# Mutating a minibinder against D-aminoacyl-tRNA deacylase

The target is D-aminoacyl-tRNA deacylase from Fungi incertae sedis.

Target sequence: MRAVLQRVTQASVEVEGSVVGAINKGVCVLVGITHEDGAKDIEYIVRKVLNLRVFDDEDGSMWKKSVKELNLGVLSGSKPDFHLAMKSAQSKEVYQQFLDKLRADYRPDMVQDGSFGAMMNVKIQNDGPVTIILDSRDSA

Starting binder: GEPRFIIEQTFNFKNSKSDIVEAKYRFELFSDGSLIVTVELIDKDGNKKKAEFPLPPKETDKKIDDIFALLLGDEEALSVSLEAIVSLSFFETR

Here is the predicted structure of the unmutated complex.
């Protein structure tokens, strides 16, 4: 499982002209899923998203706090999949498991989501910028 | 056609080698794997420049995934994007 994590001052997802998810300061995470991805891949990415220290502390010391430690927002989305419908259905189920785990390990009210498979317009105001690529296969 | 996925990213720069203080990227991904990248650059005086860069389509889902990884935060993709910003500024050398 691969994810792109971006530190943001603001991010939102629009579908058909309506905002379906938005955060202020926090992280925006776009997740790429394969049919081989399972619970251990989800656990790895969720743990990294919530606990990776990419924020400054209250004193301004760099990279001392995580999104979870600062109670900041997480905006999640799936990368588009133009593959065959059968793989797309499997990817949707894995993505929903990722969201469920992310919400369970953090807070449901602090996790915003787009719409899987929809024509999404993702708007990102980068903070930094800071962009980190996470790959669950590196957990071995 | 209509894009399948749109990402708009805003970057603010401090201590740039150029006078550019802000870049706005719009990435429009189409179902055939083609991509249109629109770049808007804003300098310290508030002047704006726009450019559009169509990129060739990918033939497979793997190639589309590679493009998406490149566009969203691959360090190489970000480096290429910054090079494009600098290149646009060279035509207006100060």
């Amino acid at each position: 499982m691969r994810a792109v994590l971006q530190r943001v001052t603001q991010a939102s997802v629009e579908v058909e002209g309506s905002v379906v998810g938005a955060i202020n300061k926090g992280v925006c995470v776009l997740v790429g899923i394969t049919h081989e991805d399972g619970a251990k891949d989800i656990e790895y990415i969720v743990r990294k998203v919530l606990n990776l220290r990419v924020f400054d502390d209250e004193d301004g010391s760099m990279w001392k706090k995580s999104v979870k430690e600062l109670n900041l927002g997480v905006l999640s989305g799936s990368k588009p999949d133009f593959h065959l419908a059968m793989k797309s259905a499997q990817s949707k189920e894995v993505y929903q498991q990722f969201l469920d785990k992310l919400r369970a390990d953090y807070r449901p009210d602090m996790v915003q989501d787009g719409s899987f498979g929809a024509m999404m317009n993702v708007k990102i105001q980068n903070d930094g910028p800071v962009t980190i690529i996470l790959d669950s296969r590196d957990s071995a | 056609g209509e894009p399948r996925f749109i990402i708009e990213q805003t970057f603010n720069f401090k201590n740039s080698k150029s006078d550019i203080v802000e870049a706005k990227y719009r990435f429009e991904l189409f179902s055939d794997g083609s991509l249109i990248v629109t770049v808007e650059l804003i300098d310290k005086d508030g002047n704006k420049k726009k450019a559009e860069f169509p990129l060739p389509p990918k033939e497979t889902d793997k190639k589309i995934d590679d493009i998406f990884a490149l566009l969203l935060g691959d360090e190489e993709a970000l480096s290429v994007s910054l090079e494009a910003i600098v290149s646009l500024s060279f035509f207006e050398t100060r």

Every structure and outcome here comes from computation, not from an experiment.

Trial 1. F68L is predicted to be neutral for binding. In the binder's first helix, F68 rests against target K79 and P80. The smaller leucine makes no lasting contact, and the binder shifts its position. The ring's contacts therefore seem dispensable, but removing them gains nothing, so the starting design is kept.

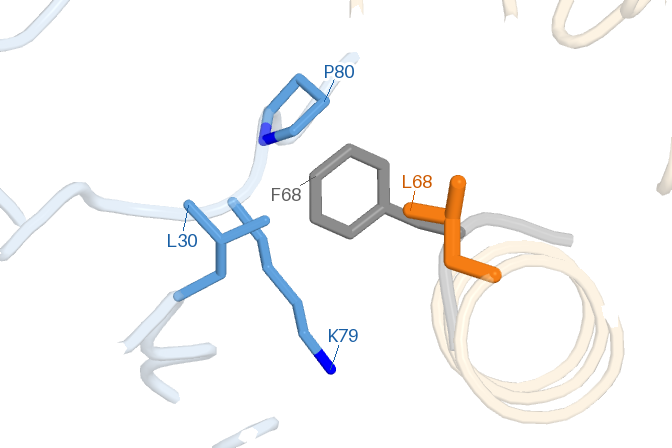
F68L near target L30, K79 and P80, with the old side chain in gray, the new one in orange and target residues in blue. Throughout, dashed lines are the polar contacts of just the one model drawn; some don't hold up in repeat predictions, and the text doesn't count them.

Trial 2. For F5W, the computed verdict is a greatly impaired binder. F5, on the binder's first strand, lies against a nonpolar patch formed by target P80, M120 and V122. With tryptophan, the binder cannot be placed reliably on the target. The larger ring may fit the patch poorly, though there are no trustworthy new contacts to confirm this.

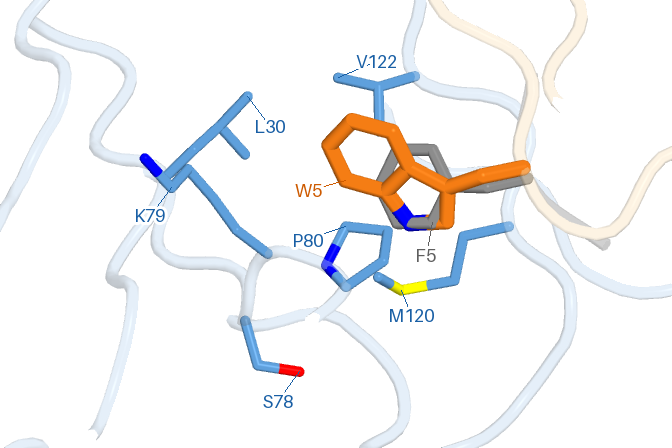
F5W with target L30, S78, K79, P80, M120 and V122.

Trial 3. Should R4H, F5Y and I64K be made together, recognition of the target is expected to deteriorate. Binder position 4 leaves target F82 and only grazes A118, M119 and M120. Y5 keeps the old ring's contacts and adds a hydrogen bond to the backbone of target S78, while K64, in the first helix, still meets target F82. The binder moves, and hydrogen bonds from its Q9 and T10 to target N126 are lost. That may outweigh the gains, but no single mutation can be blamed.

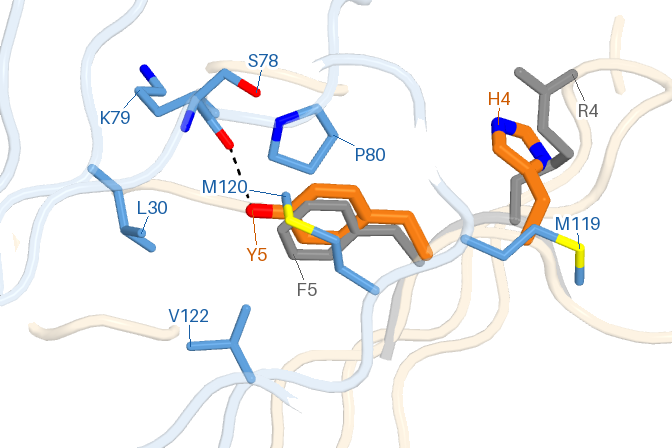
F5Y and R4H with target L30, S78, K79, P80, M119, M120 and V122.

Trial 4. The L29F variant is modelled to engage the target more strongly than the best design so far does. Position 29, on the binder's second strand, touches target F82 both before and after, although the pose adjusts. A plausible reason for the gain is that phenylalanine offers the target's aromatic ring a broader surface than leucine does. L29F is carried forward.

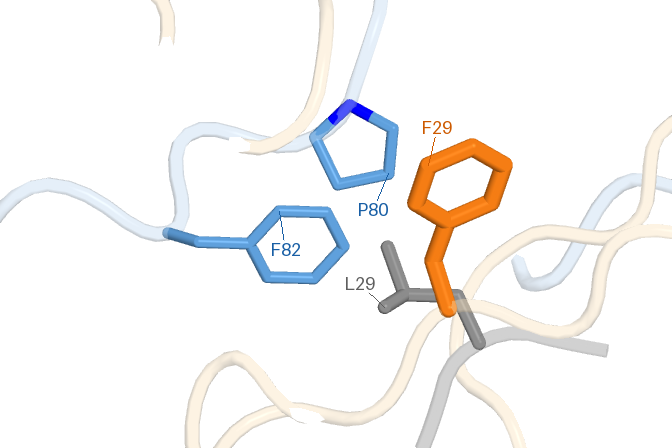
L29F with target P80 and F82.

Trial 5. For F5M, the predicted outcome is a loss of affinity. Methionine keeps the contact with target P80 but gives up M120 and V122. As the binder resettles, its N12 also loses a hydrogen bond to target Q125. In this design, a slim, flexible side chain apparently holds the strand in place less well than the flat ring.

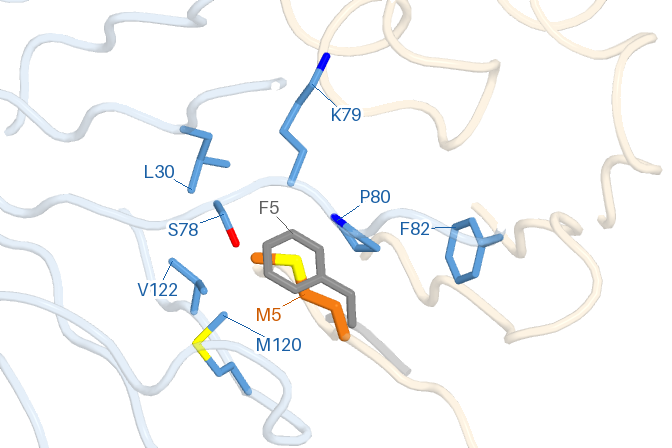
F5M with target L30, S78, K79, P80, F82, M120 and V122.

Trial 6. T10I, S31D and T60V together are predicted to be strongly unfavorable for binding. On the first strand, I10 preserves the backbone pairing with target I124 and N126, but an additional hydrogen bond to N126 disappears as the pose changes. Loop position 31 loses its faint contact with target F82, and position 60, in the first helix, has no stable contact either way. These modest differences do not explain so large a drop.

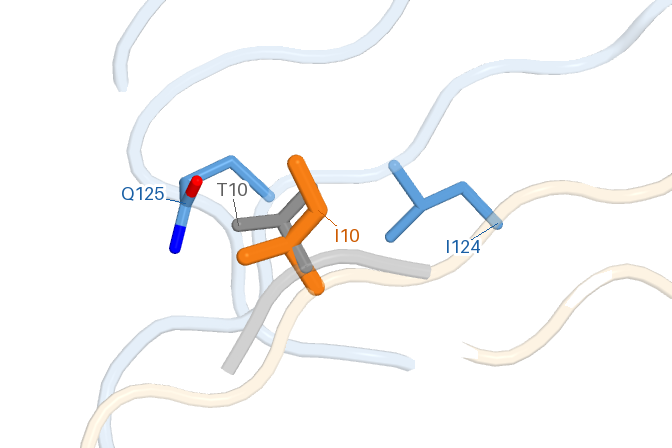
T10I with target I124 and Q125.

Trial 7. For P3L, L78M and R94S, the computed verdict is an equivalent binder. Loop position 3 brushes target M119 with either side chain. Position 78, in the second helix, loses a marginal contact with target P129, and the terminal residue 94 has no steady partner before or after. The pose moves, but these positions seem too peripheral to matter here, and the mutations are not kept.

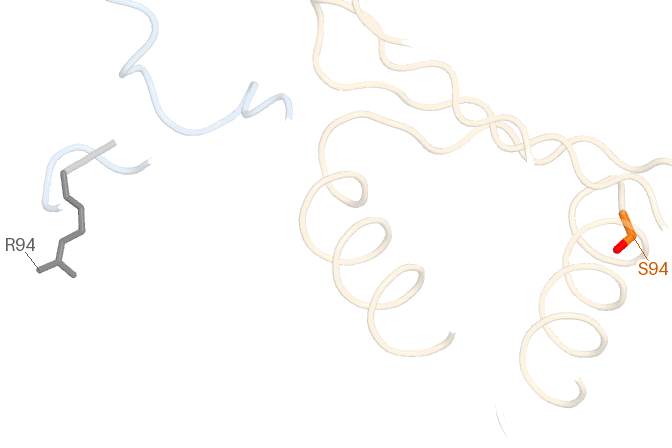
R94S, with the old binder laid onto the new pose and no target residue near enough to draw.

Trial 8. Should R4I be made, recognition of the target is expected to stay much the same. Isoleucine lies against target F82 as arginine does, suggesting that this first-strand contact needs no positive charge. The binder shifts, bringing its F91 against target K79 and its R94 against target R2. Repulsion between those two arginines might offset the added packing. R4 is retained.

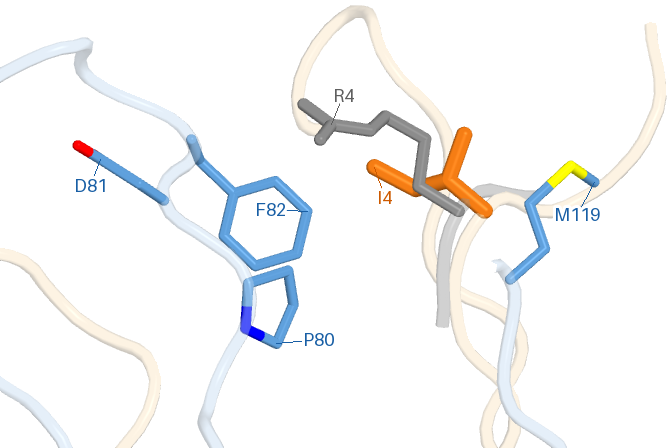
R4I with target P80, D81, F82 and M119.

Trial 9. The variant with S31D, F68L and L71T is modelled to engage the target more strongly than the best design so far does. D31 only grazes target F82, as serine does, and first-helix positions 68 and 71 now have no stable contact with or without the mutations. The gains appear elsewhere: binder R4 reaches target P80, and binder F5 adds target L30 and K79. The benefit thus looks indirect and cannot be assigned to one mutation. All three are carried forward alongside L29F.

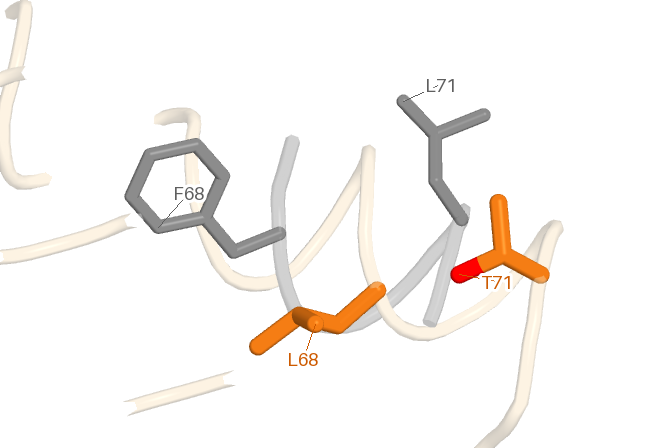
F68L and L71T, with no target residue near enough to draw.

Trial 10. For I7R, F91H and E92D, the predicted outcome is a large loss of affinity. On the first strand, position 7 trades nonpolar contact with target L30 for a hydrogen bond to target Q6. In the second helix, F91 lies against target R2, A3, V4 and K79, while E92 forms a salt bridge with K79 and a hydrogen bond to the F82 backbone. H91 and the shorter D92 keep none of these. Damage at either the strand or the helix could account for the result.

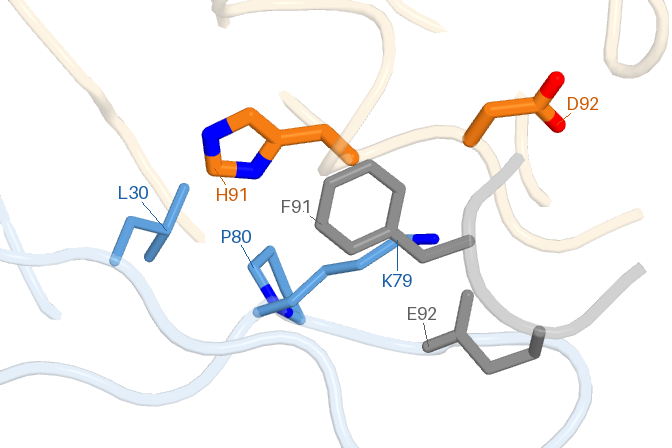
F91H and E92D with target L30, K79 and P80, the old binder laid onto the new pose.

Trial 11. P3I, E8D and Q9N together are predicted to be unfavorable for binding. Position 3 still just brushes target M119. The two strand mutations each shorten a side chain by one carbon: D8 keeps its backbone pairing but loses the hydrogen bond to target N121, and N9 bonds to target Q6 but no longer to N126. Reduced reach is a likely cause, although this trial does not separate the mutations.

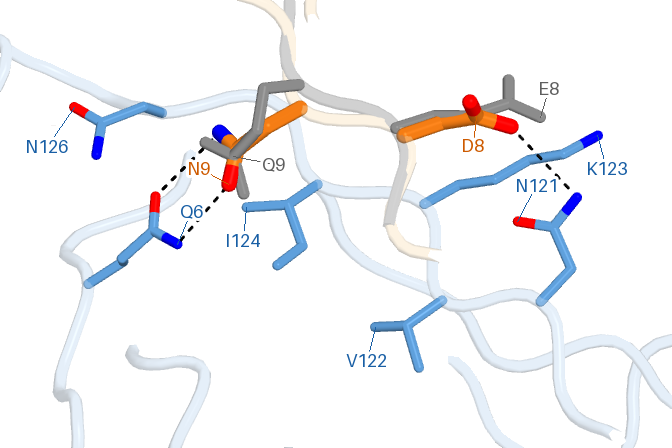
E8D and Q9N with target Q6, N121, V122, K123, I124 and N126.

Trial 12. For T10I alone, the computed verdict is an equivalent binder. Isoleucine preserves the hydrogen bonds to target I124 and N126 and the contact with Q125. These bonds use the binder's backbone, and both side chains are beta-branched and suit a strand, which probably explains the tolerance. T10I is not kept, but it now seems unlikely to be the sole cause of the drop in trial 6, which starts from a different design.

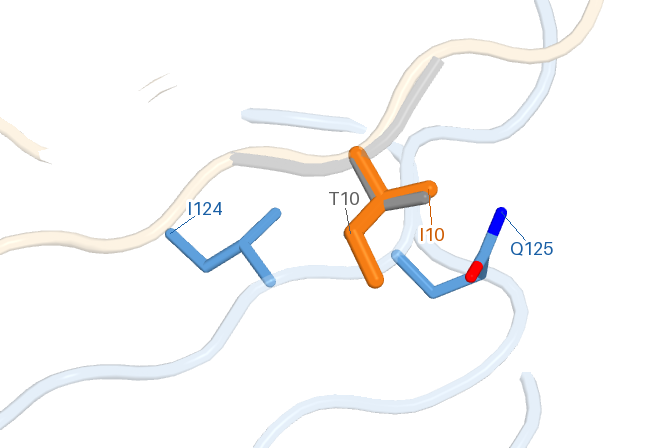
T10I beside target I124 and Q125.

Trial 13. Should F5M be made in the best design so far, recognition of the target is expected to continue essentially unaltered. F5 here touches target L30, K79, P80, F82, M120 and V122, whereas methionine keeps only K79 and P80. Unlike in trial 5, the binder stays in place and its N12 keeps the bond to target Q125. The rest of this interface may be able to compensate for a smaller side chain. F5 is retained.

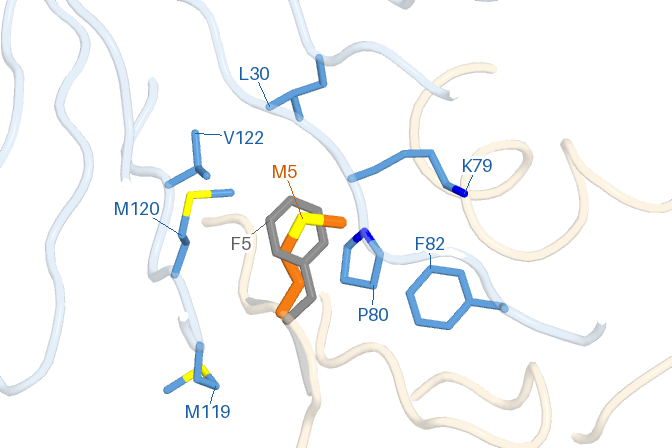
F5M with target L30, K79, P80, F82, M119, M120 and V122.

Trial 14. The Q9N variant is modelled to engage the target far less strongly than the best design so far does. Binder Q9 forms hydrogen bonds with target Q6 and N126, while asparagine makes neither here and merely rests on I124. The binder shifts, and its N12 loses the bond to target Q125. Both side chains end in an amide, so glutamine's extra length appears to be what matters. The milder loss in trial 11, where N9 still reaches Q6, fits this reading.

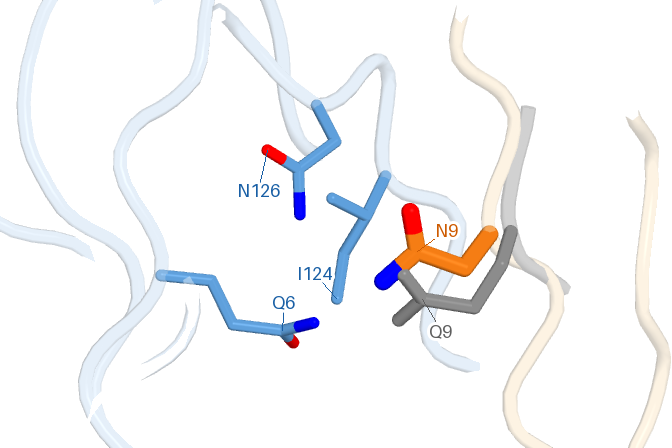
Q9N with target Q6, I124 and N126.

Trial 15. For F11Y, the predicted outcome is no appreciable change in affinity. Either ring at this first-strand position lies against target N126 and P129, and the variant adds a contact between binder S81 and target P129. The shared aromatic ring probably does the work, with the hydroxyl tolerated but offering no evident benefit. F11 is retained.

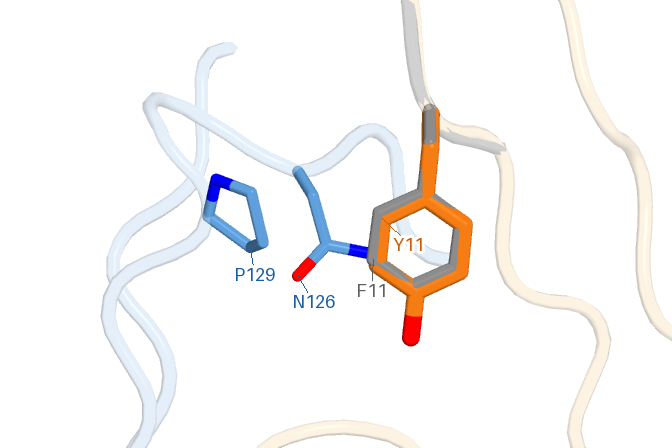
F11Y with target N126 and P129.

Trial 16. F5W, A77L and F90I together are predicted to be strongly unfavorable for binding. W5 keeps most of the phenylalanine's contacts but loses target F82. In the second helix, position 77 comes away from target P129, and position 90 loses its light touch on target R2. The pose changes, and binder L88 parts from target K79. Tryptophan is a suspect given trial 2, but the larger side chain at 77 or the change at 90 could also contribute.

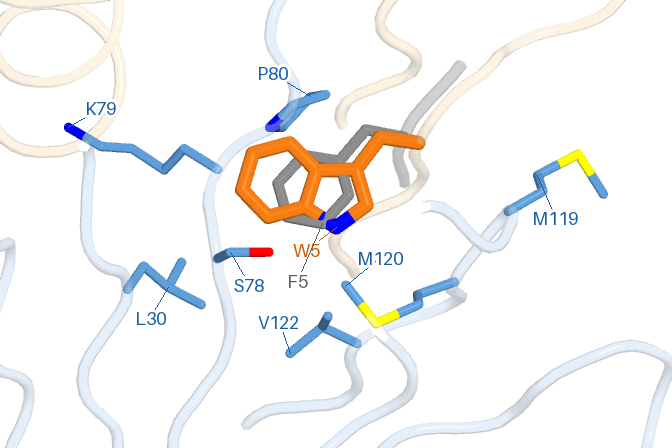
F5W with target L30, S78, K79, P80, M119, M120 and V122.

Trial 17. For S81T, the computed verdict is an equivalent binder. S81, in the binder's second helix, forms a hydrogen bond with target T131. Threonine, which also carries a hydroxyl, keeps that bond and adds some packing against the same residue. Its extra methyl group seems to fit without contributing much, so serine stays.

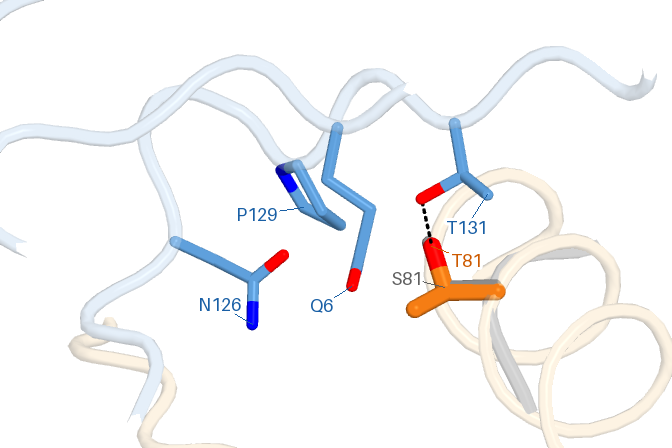
S81T with target Q6, N126, P129 and T131.

Trial 18. Should I7G be made, recognition of the target is expected to deteriorate sharply. Binder I7 sits against target L30, whereas glycine has no side chain and only skims V122. The binder shifts, its R4 losing target P80 and its F5 losing target L30 and K79. Glycine probably leaves a gap in the nonpolar packing, and its flexibility may also loosen the strand that pairs with the target.

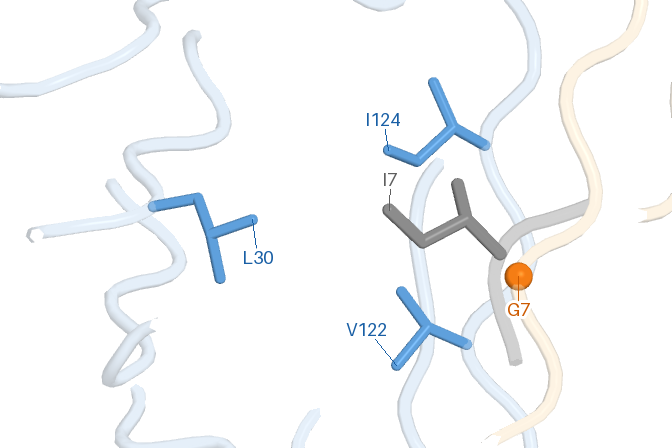
I7G with target L30, V122 and I124.

Trial 19. The variant with F29E, F30N and I85A is modelled to engage the target less strongly than the best design so far does. E29 exchanges aromatic contact with target F82 for a salt bridge to K79. Its strand neighbor N30 loses a slight contact with F82, and A85, in the second helix, no longer grazes target V4 and Q6. The binder moves, and its R4 and F5 both leave target P80. The new charge pair apparently cannot repay the lost packing, though each mutation's share is unknown.

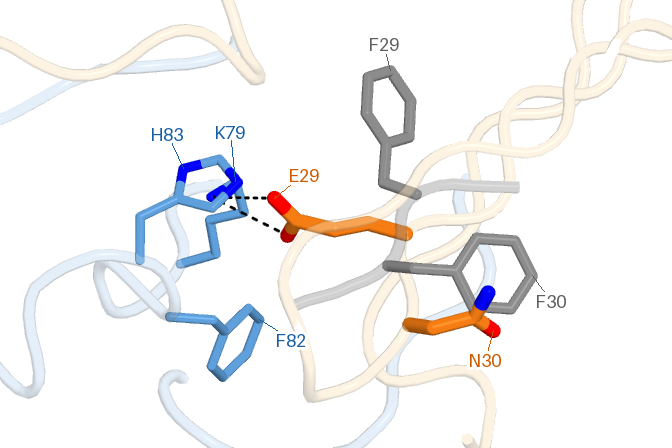
F29E and F30N with target K79, F82 and H83.

The best design overall comes from trial 9 and carries L29F, S31D, F68L and L71T. It is predicted to bind far better than the starting design, and its interface is modelled with confidence.

Final binder: GEPRFIIEQTFNFKNSKSDIVEAKYRFEFFDDGSLIVTVELIDKDGNKKKAEFPLPPKETDKKIDDILALTLGDEEALSVSLEAIVSLSFFETR

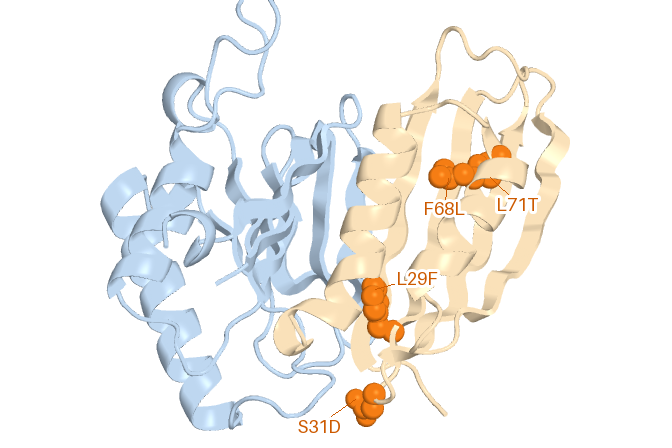
The whole final complex, with the target in pale blue, the binder in pale orange and the side chains that differ from the start as orange spheres.

Against this target, the predictions favor a binder strand whose positions 6, 8 and 10 pair backbone to backbone with the target strand from M120 to N126. Between them, they favor a substantial nonpolar side chain at 7 against target L30, and glutamine at 9, long enough to reach target Q6 and N126. Phenylalanine is the most dependable choice at binder position 5, facing target P80, M120 and V122, as methionine matches it in only one of two settings. Either phenylalanine or tyrosine serves at 11 against target P129.

Beyond that strand, the predictions favor an aromatic ring at binder position 29 against target F82. In the final complex, the second helix supplies nonpolar L88 and F91 near target V4 and K79, acidic E92 for K79, and a small hydroxyl side chain at 81 for target T131, although their individual contributions are not established. Binder positions 68 and 71 need no direct contact, and changes away from the interface may still help indirectly.

The changes to avoid, by these predictions, are tryptophan at 5, glycine at 7 and a shortened side chain at 9. Combinations that trade nonpolar packing at 7 or 29 for a charged side chain, or that strip the contacts of 91 and 92, also fare poorly, even when a new hydrogen bond or salt bridge appears.